# Mutating a minibinder against TusB

The target was the sulfurtransferase complex subunit TusB from Kushneria.

Target sequence: MNTLHLVNRSPFATRILDELAAAVCEGDHVLLIEDGVYAACGTALSDFPKGIKLWALEEDCVSRGIVPSEFPKRVDMAGFVDLTARAHRCVSWF

Starting binder sequence: GAVVIDTDKKKEEYSNLSPEEVIKRLEETFQEIQKENPSERAKKIYEEAKKRVLENKEQKAAIGPLLEIFKSFFR

All structures and binding changes described here came from computational predictions for each variant, not from measurements.

## T7S and L66I

Introducing T7S and L66I into the starting binder left predicted affinity about the same. In the binder's first helix, S7 kept the backbone hydrogen bond and packing with target H88 but lost threonine's contacts with A87, R89 and C90. In the fourth helix, I66 touched target T84 as well as V81. The starting design remained the baseline.

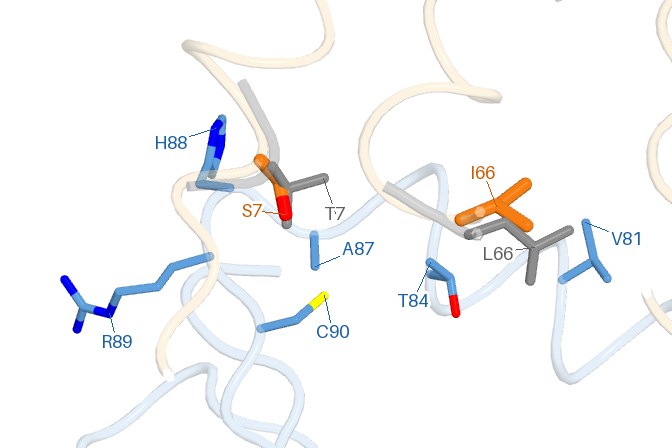
T7S and L66I are shown with old side chains in gray, new ones in orange, and target V81, T84 and A87 to C90 in blue. Only one of the repeated predictions is pictured each time, with dashes for its possible hydrogen bonds; only those that persist from model to model count as bonds in the text.

## G1S and T7S

With G1S and T7S, the modelled interaction got stronger. At the tip of the binder's strand, S1 kept the backbone hydrogen bond to target F94 and added packing against it. S7 again contacted only target H88, while binder K11 gained contact with target A85. The added packing may have helped, though neither mutation was tested alone. This variant became the baseline.

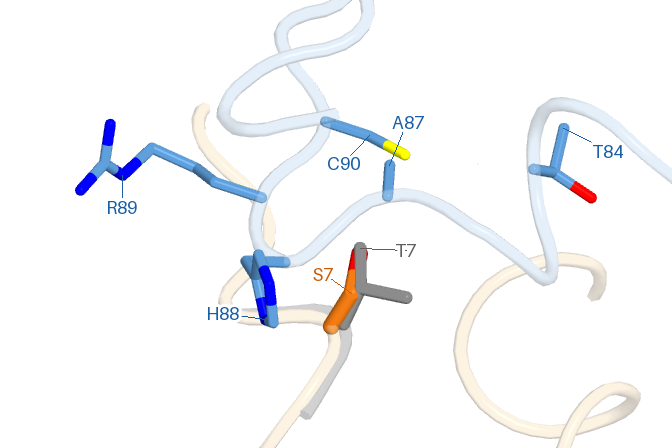
T7S is shown beside target T84, A87, H88, R89 and C90.

## K11F and R52H

The K11F and R52H variant scored far below the baseline. Binder K11 had donated hydrogen bonds to the backbone of target A85 and A87, which phenylalanine cannot do. In the third helix, H52 still touched target V81 but lost arginine's salt bridge to D82 and hydrogen bond to the A78 backbone. Removing polar anchors at both sites probably explained the large drop.

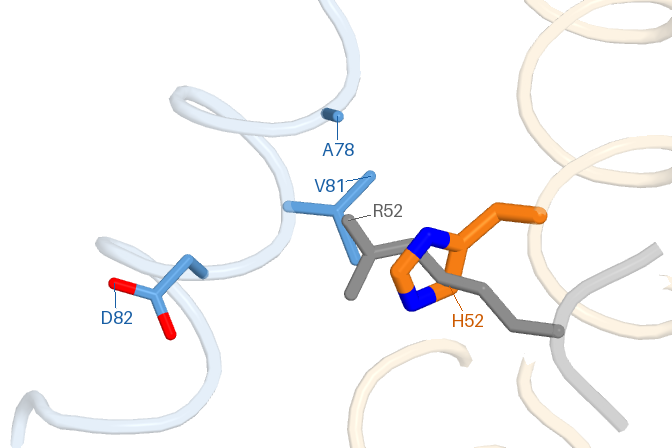
R52H is shown with target A78, V81 and D82.

## E48D and F73S

Predicted affinity was lower with E48D and F73S. Binder E48 had rested against target M77, A78 and V81, whereas the shorter aspartate scarcely reached V81. In the fourth helix, S73 formed a hydrogen bond to target S92 but gave up the ring's packing against L6, N8 and I33. The new bond seemingly could not make up for the lost packing.

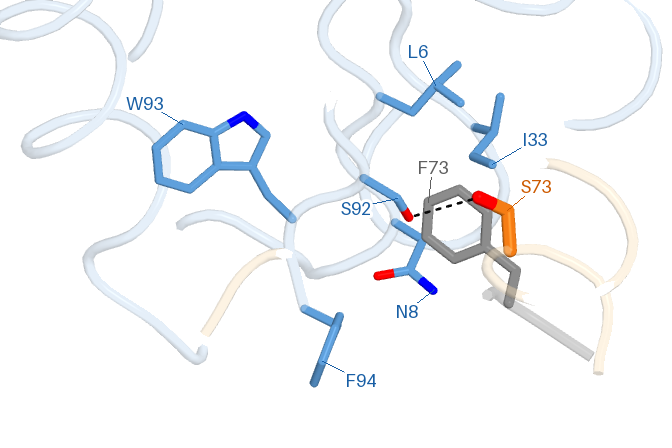
F73S appears among target L6, N8, I33 and S92 to F94.

## K11W and F73N

Together, K11W and F73N weakened the modelled interaction. W11 made no lasting contact with the target, so lysine's hydrogen bonds were again missing. N73 bonded to target S92, but binder S72 lost its own bond to that residue. A polar side chain at 73 probably suited the nonpolar surface of target L6 and I33 poorly, although either mutation could have caused the decline.

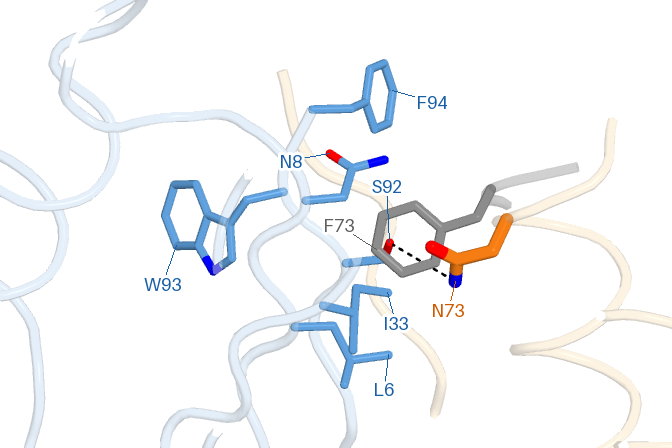
F73N is drawn near target L6, N8, I33 and S92.

## R41E and I69L

R41E with I69L scored about level with the baseline and was not kept. The charge reversal in the binder's third helix broke salt bridges to target E59 and D60 and put E41 near the acidic target residues E34 and D60. New packing of binder E41 and K44 against target M77 may have offset that repulsion. L69 touched target L6, T84 and C90, as isoleucine had.

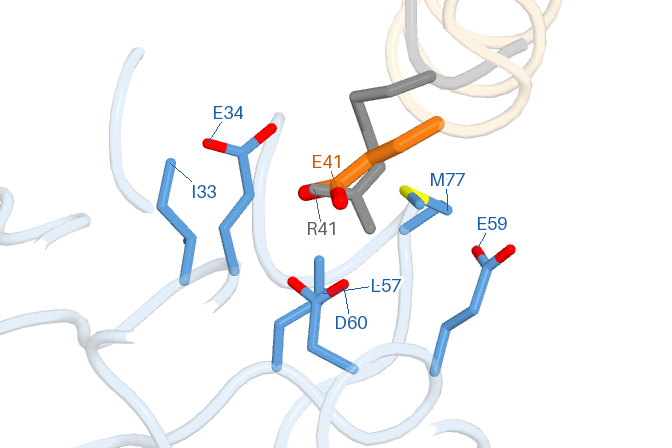
R41E is shown with target E34, E59, D60 and M77.

## S7N and L66Y

S7N and L66Y were expected to reduce affinity. N7 added hydrogen bonds to the backbone of target T84, A87 and C90, and Y66 reached target F80 as well as V81. Elsewhere, binder K44 lost a salt bridge to target E59, and binder I45 lost contact with target F80. The larger side chains may have gained local contacts at the expense of the third helix's fit.

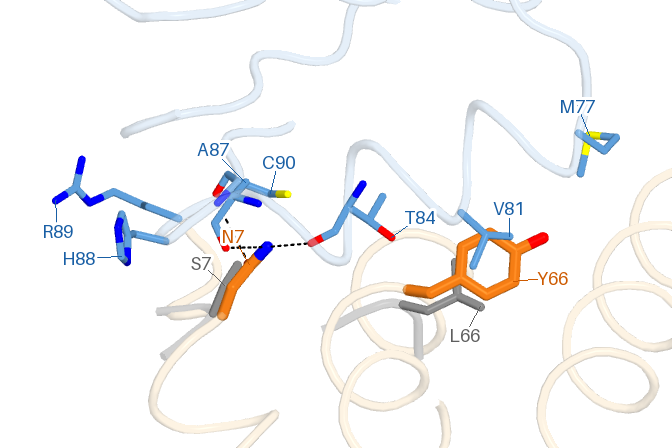
S7N and L66Y are drawn with target M77, V81, T84 and A87 to C90.

## R41K and E48D

Predicted affinity hardly moved with R41K and E48D, and the baseline stayed in place. K41 kept a positive charge at the target's acidic patch, bridging to E34 and D60 and lying against E59 and M77. D48 again lost most of glutamate's packing, while binder F70 gained contact with target F80. The shorter residue at 48 was therefore either tolerated or compensated here.

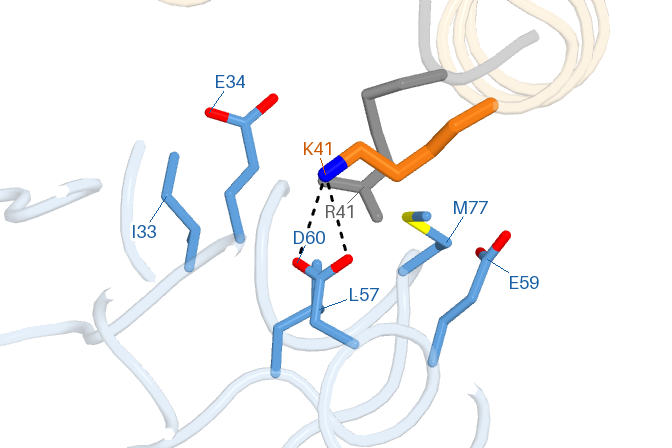
R41K appears beside target E34, E59, D60 and M77.

## S1W and D6E

The modelled interaction got weaker with S1W and D6E, both in the binder's strand. W1 retained the backbone hydrogen bond to target F94 but, despite its size, did not pack against that residue. E6 formed a salt bridge with target R89, where D6 had only grazed H88. The lost packing may have mattered more than the new charge pair.

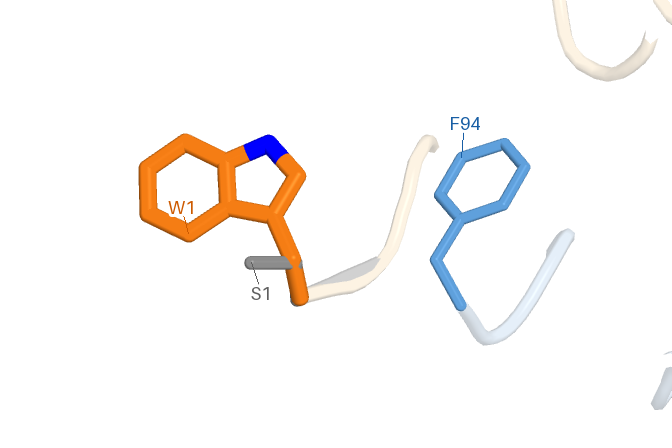
S1W is shown next to target F94.

## I69V and F73L

Predicted affinity was higher with I69V and F73L, both in the binder's fourth helix. V69 kept the contacts with target L6, T84 and C90 and added F80. L73 touched only target I33, giving up L6, N8 and S92. Smaller side chains that remained nonpolar may have let the helix settle more comfortably, though the contacts alone did not explain the gain. Both mutations joined G1S and T7S in the baseline.

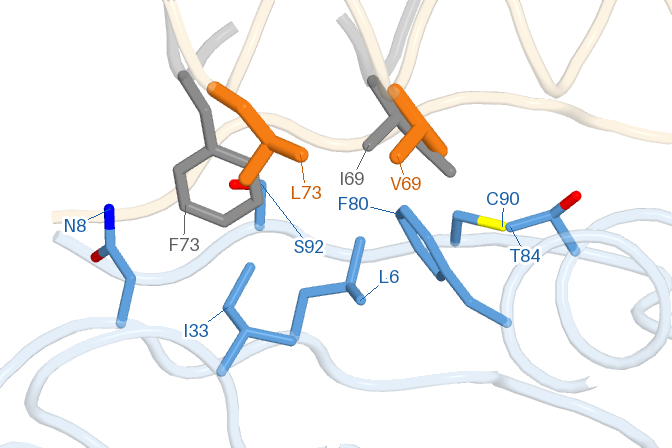
I69V and F73L are shown among target L6, N8, I33, F80, T84, C90 and S92.

## S1E and E48D

Combining S1E with E48D made the modelled interaction much weaker. E1 kept only the backbone bond to target F94, D48 lost A78 and nearly lost V81 on the target, and binder K44 no longer bridged to target E59. Since F94 ends the target chain, its carboxylate might have repelled E1. E48D had appeared earlier without a net loss, but with a different partner and baseline, so its share was uncertain.

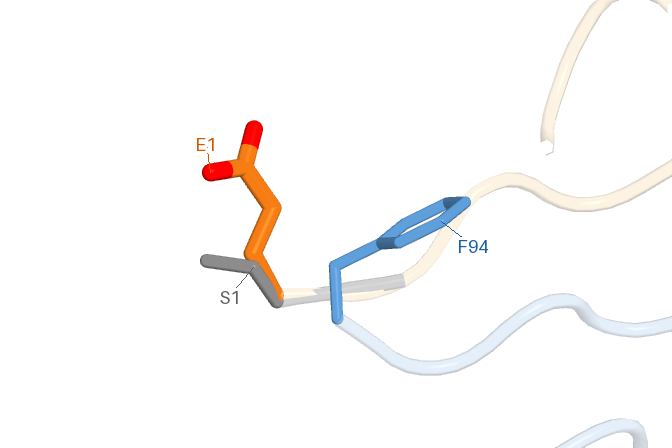
S1E is drawn beside target F94.

## K44Q and E48A

The variant carrying K44Q and E48A scored below the baseline. Neutral Q44 stayed against target M77 but lost the salt bridge to E59, and A48 touched target M77 instead of A78 and V81. Binder R41 also lost its bridge to target E59, and binder R52 its hydrogen bond to target A78. These changes suggested a looser hold along the third helix.

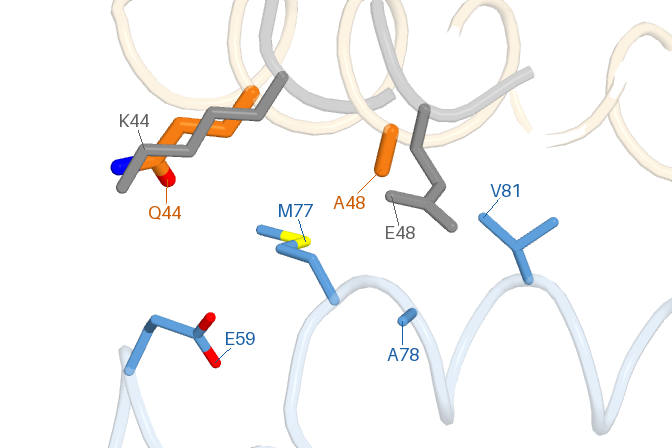
K44Q and E48A appear with target E59, M77, A78 and V81.

## S1R and V4I

S1R and V4I lowered predicted affinity. R1 preserved both the backbone bond and the packing with target F94, and I4 lay against target R89 and V91 just as valine had. The unchanged contacts offered no explanation for the decline.

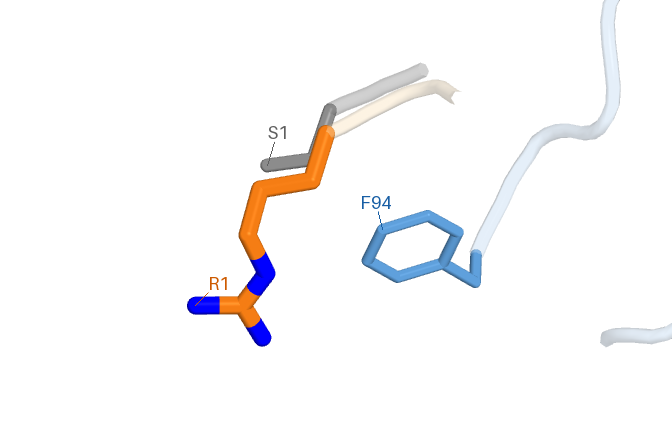
S1R is shown alongside target F94.

## S1G and L73F

Restoring two starting residues through S1G and L73F weakened the modelled interaction. G1 kept its backbone bond to target F94 but lost the packing. F73 regained target L6, N8 and S92, so touching more residues did not ensure a better prediction. Leucine may have fitted this site better, though the loss at position 1 could also have contributed.

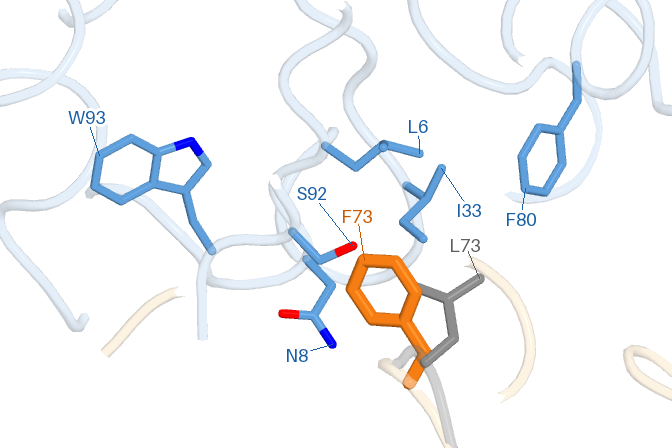
L73F is drawn among target L6, N8, I33, F80, S92 and W93.

## R52K and L73F

Predicted affinity fell with R52K and L73F. K52 kept the positive charge and the contact with target V81, yet formed neither the salt bridge to D82 nor the hydrogen bond to A78. Arginine's longer reach and branched end were probably needed to engage both. F73 again spread over target L6, N8, I33 and S92, and its effect could not be separated.

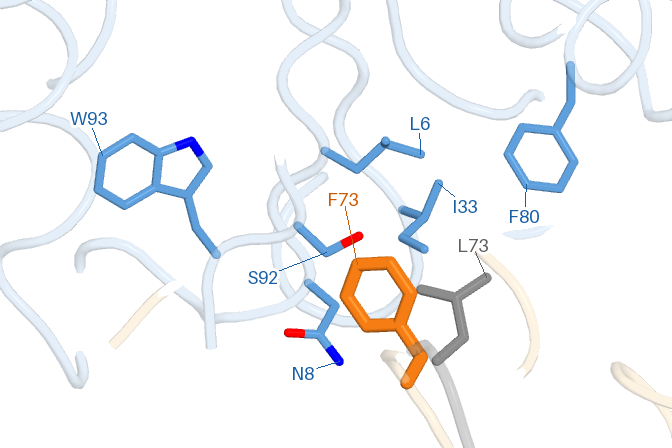
L73F appears with target L6, N8, I33 and S92.

## K44L and L66S

K44L and L66S were expected to reduce affinity sharply. L44 lost the salt bridge to target E59 and only brushed M77. S66 still touched target V81 and gained a backbone hydrogen bond with T84. In the binder's strand, V4 and I5 lost packing against target V91 and C90, respectively, while binder R41 came near the like-charged target R64. Such scattered changes suggested a wider disturbance of the interface.

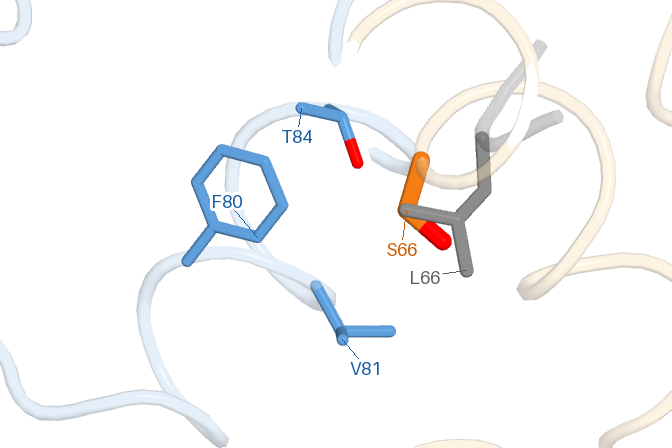
L66S is shown near target F80, V81 and T84.

## S1G and R41M

The modelled interaction was essentially unchanged by S1G and R41M, which were not carried forward. G1 again lost packing against target F94. M41 exchanged the salt bridges to target E59 and D60 for packing against I33, E34 and L57. Nonpolar contact apparently could stand in for charge pairing here, and any cost of glycine was small or offset.

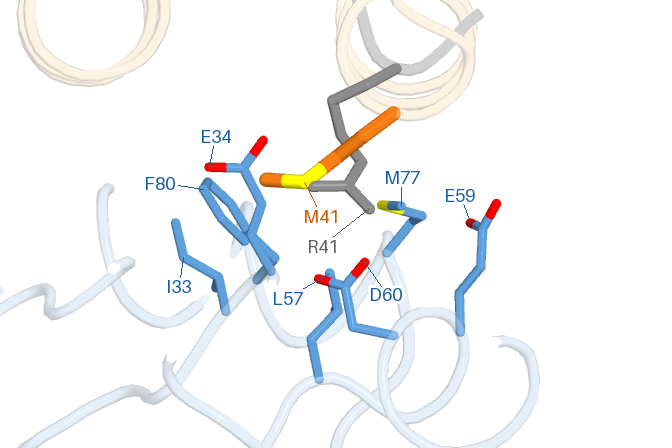
R41M is drawn with target I33, E34, L57, E59 and D60.

## S1T and K11E

With S1T and K11E, the binder scored below the baseline. T1 reproduced serine's contacts with target F94, whereas E11 had no stable contact with the target. Glutamate cannot donate lysine's hydrogen bonds to the backbone of target A85 and A87, which offered a plausible cause, though K11E was not tested alone.

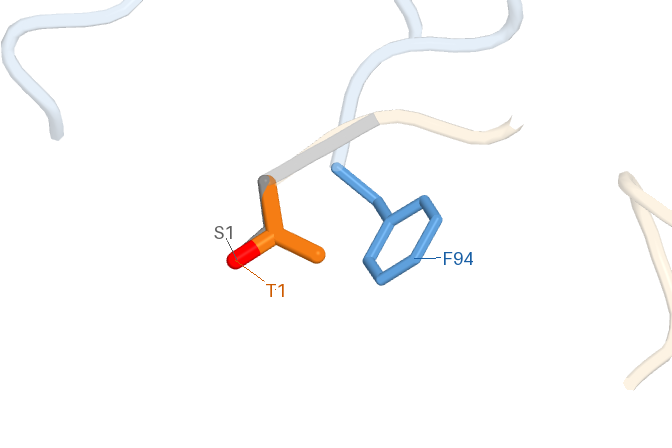
S1T appears next to target F94.

## A2D and R41L

A2D and R41L gave about the same predicted affinity as the baseline and were not adopted. D2 touched target V91 in addition to W93. L41 traded arginine's salt bridges for packing against target E34, L57 and M77, while binder A62 and V69 lost contact with target A85 and F80, respectively. The gains and losses appeared to balance.

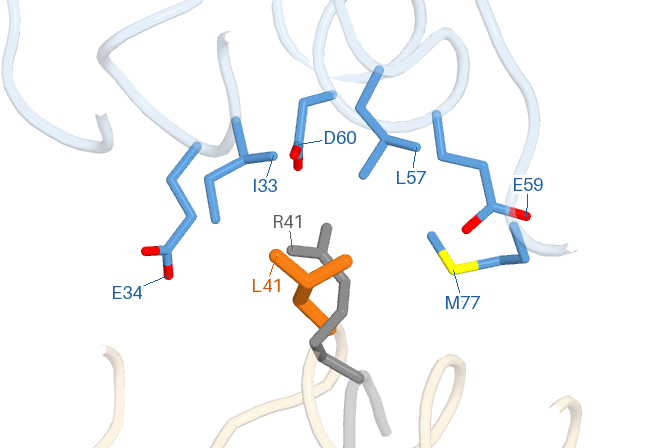
R41L is shown among target E34, L57, E59, D60 and M77.

## Final design: G1S, T7S, I69V and F73L

The best design carried G1S, T7S, I69V and F73L. It scored far above the starting binder, and its interface was predicted with confidence.

Final binder sequence: SAVVIDSDKKKEEYSNLSPEEVIKRLEETFQEIQKENPSERAKKIYEEAKKRVLENKEQKAAIGPLLEVFKSLFR

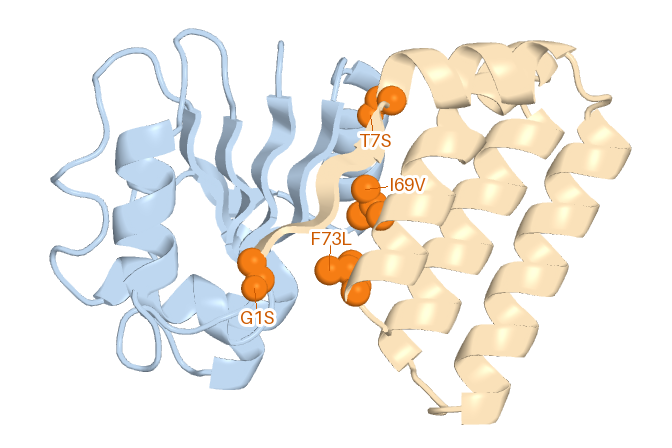
The whole final complex is shown with the target in pale blue, the binder in pale orange, and side chains that differ from the start as orange spheres.

## What the predictions favored

Mutations came in pairs, so preferences at single positions were inferred. The predictions favored a binder whose residues 1, 3, 5, 7 and 8 paired through their backbones with target F94, S92, C90 and H88. Serine suited positions 1 and 7, and every variant with a larger residue at 1 scored lower.

The favored polar anchors were binder K11 for the backbone of target A85 and A87, binder K44 for target E59, and binder R52 for target A78 and D82. Every variant replacing one of them had lower predicted affinity, even with lysine at 52. Binder position 41 was permissive, accepting either charge or a nonpolar side chain.

For packing, the predictions favored modest nonpolar residues in the fourth helix: L66 against target V81, V69 against target L6, F80, T84 and C90, and L73 against target I33. Glutamate was the safer choice at 48, where it reached target A78 and V81. The choices to avoid were small polar residues or a return to phenylalanine at 73, serine or tyrosine at 66, and any loss of the anchors at 11, 44 and 52.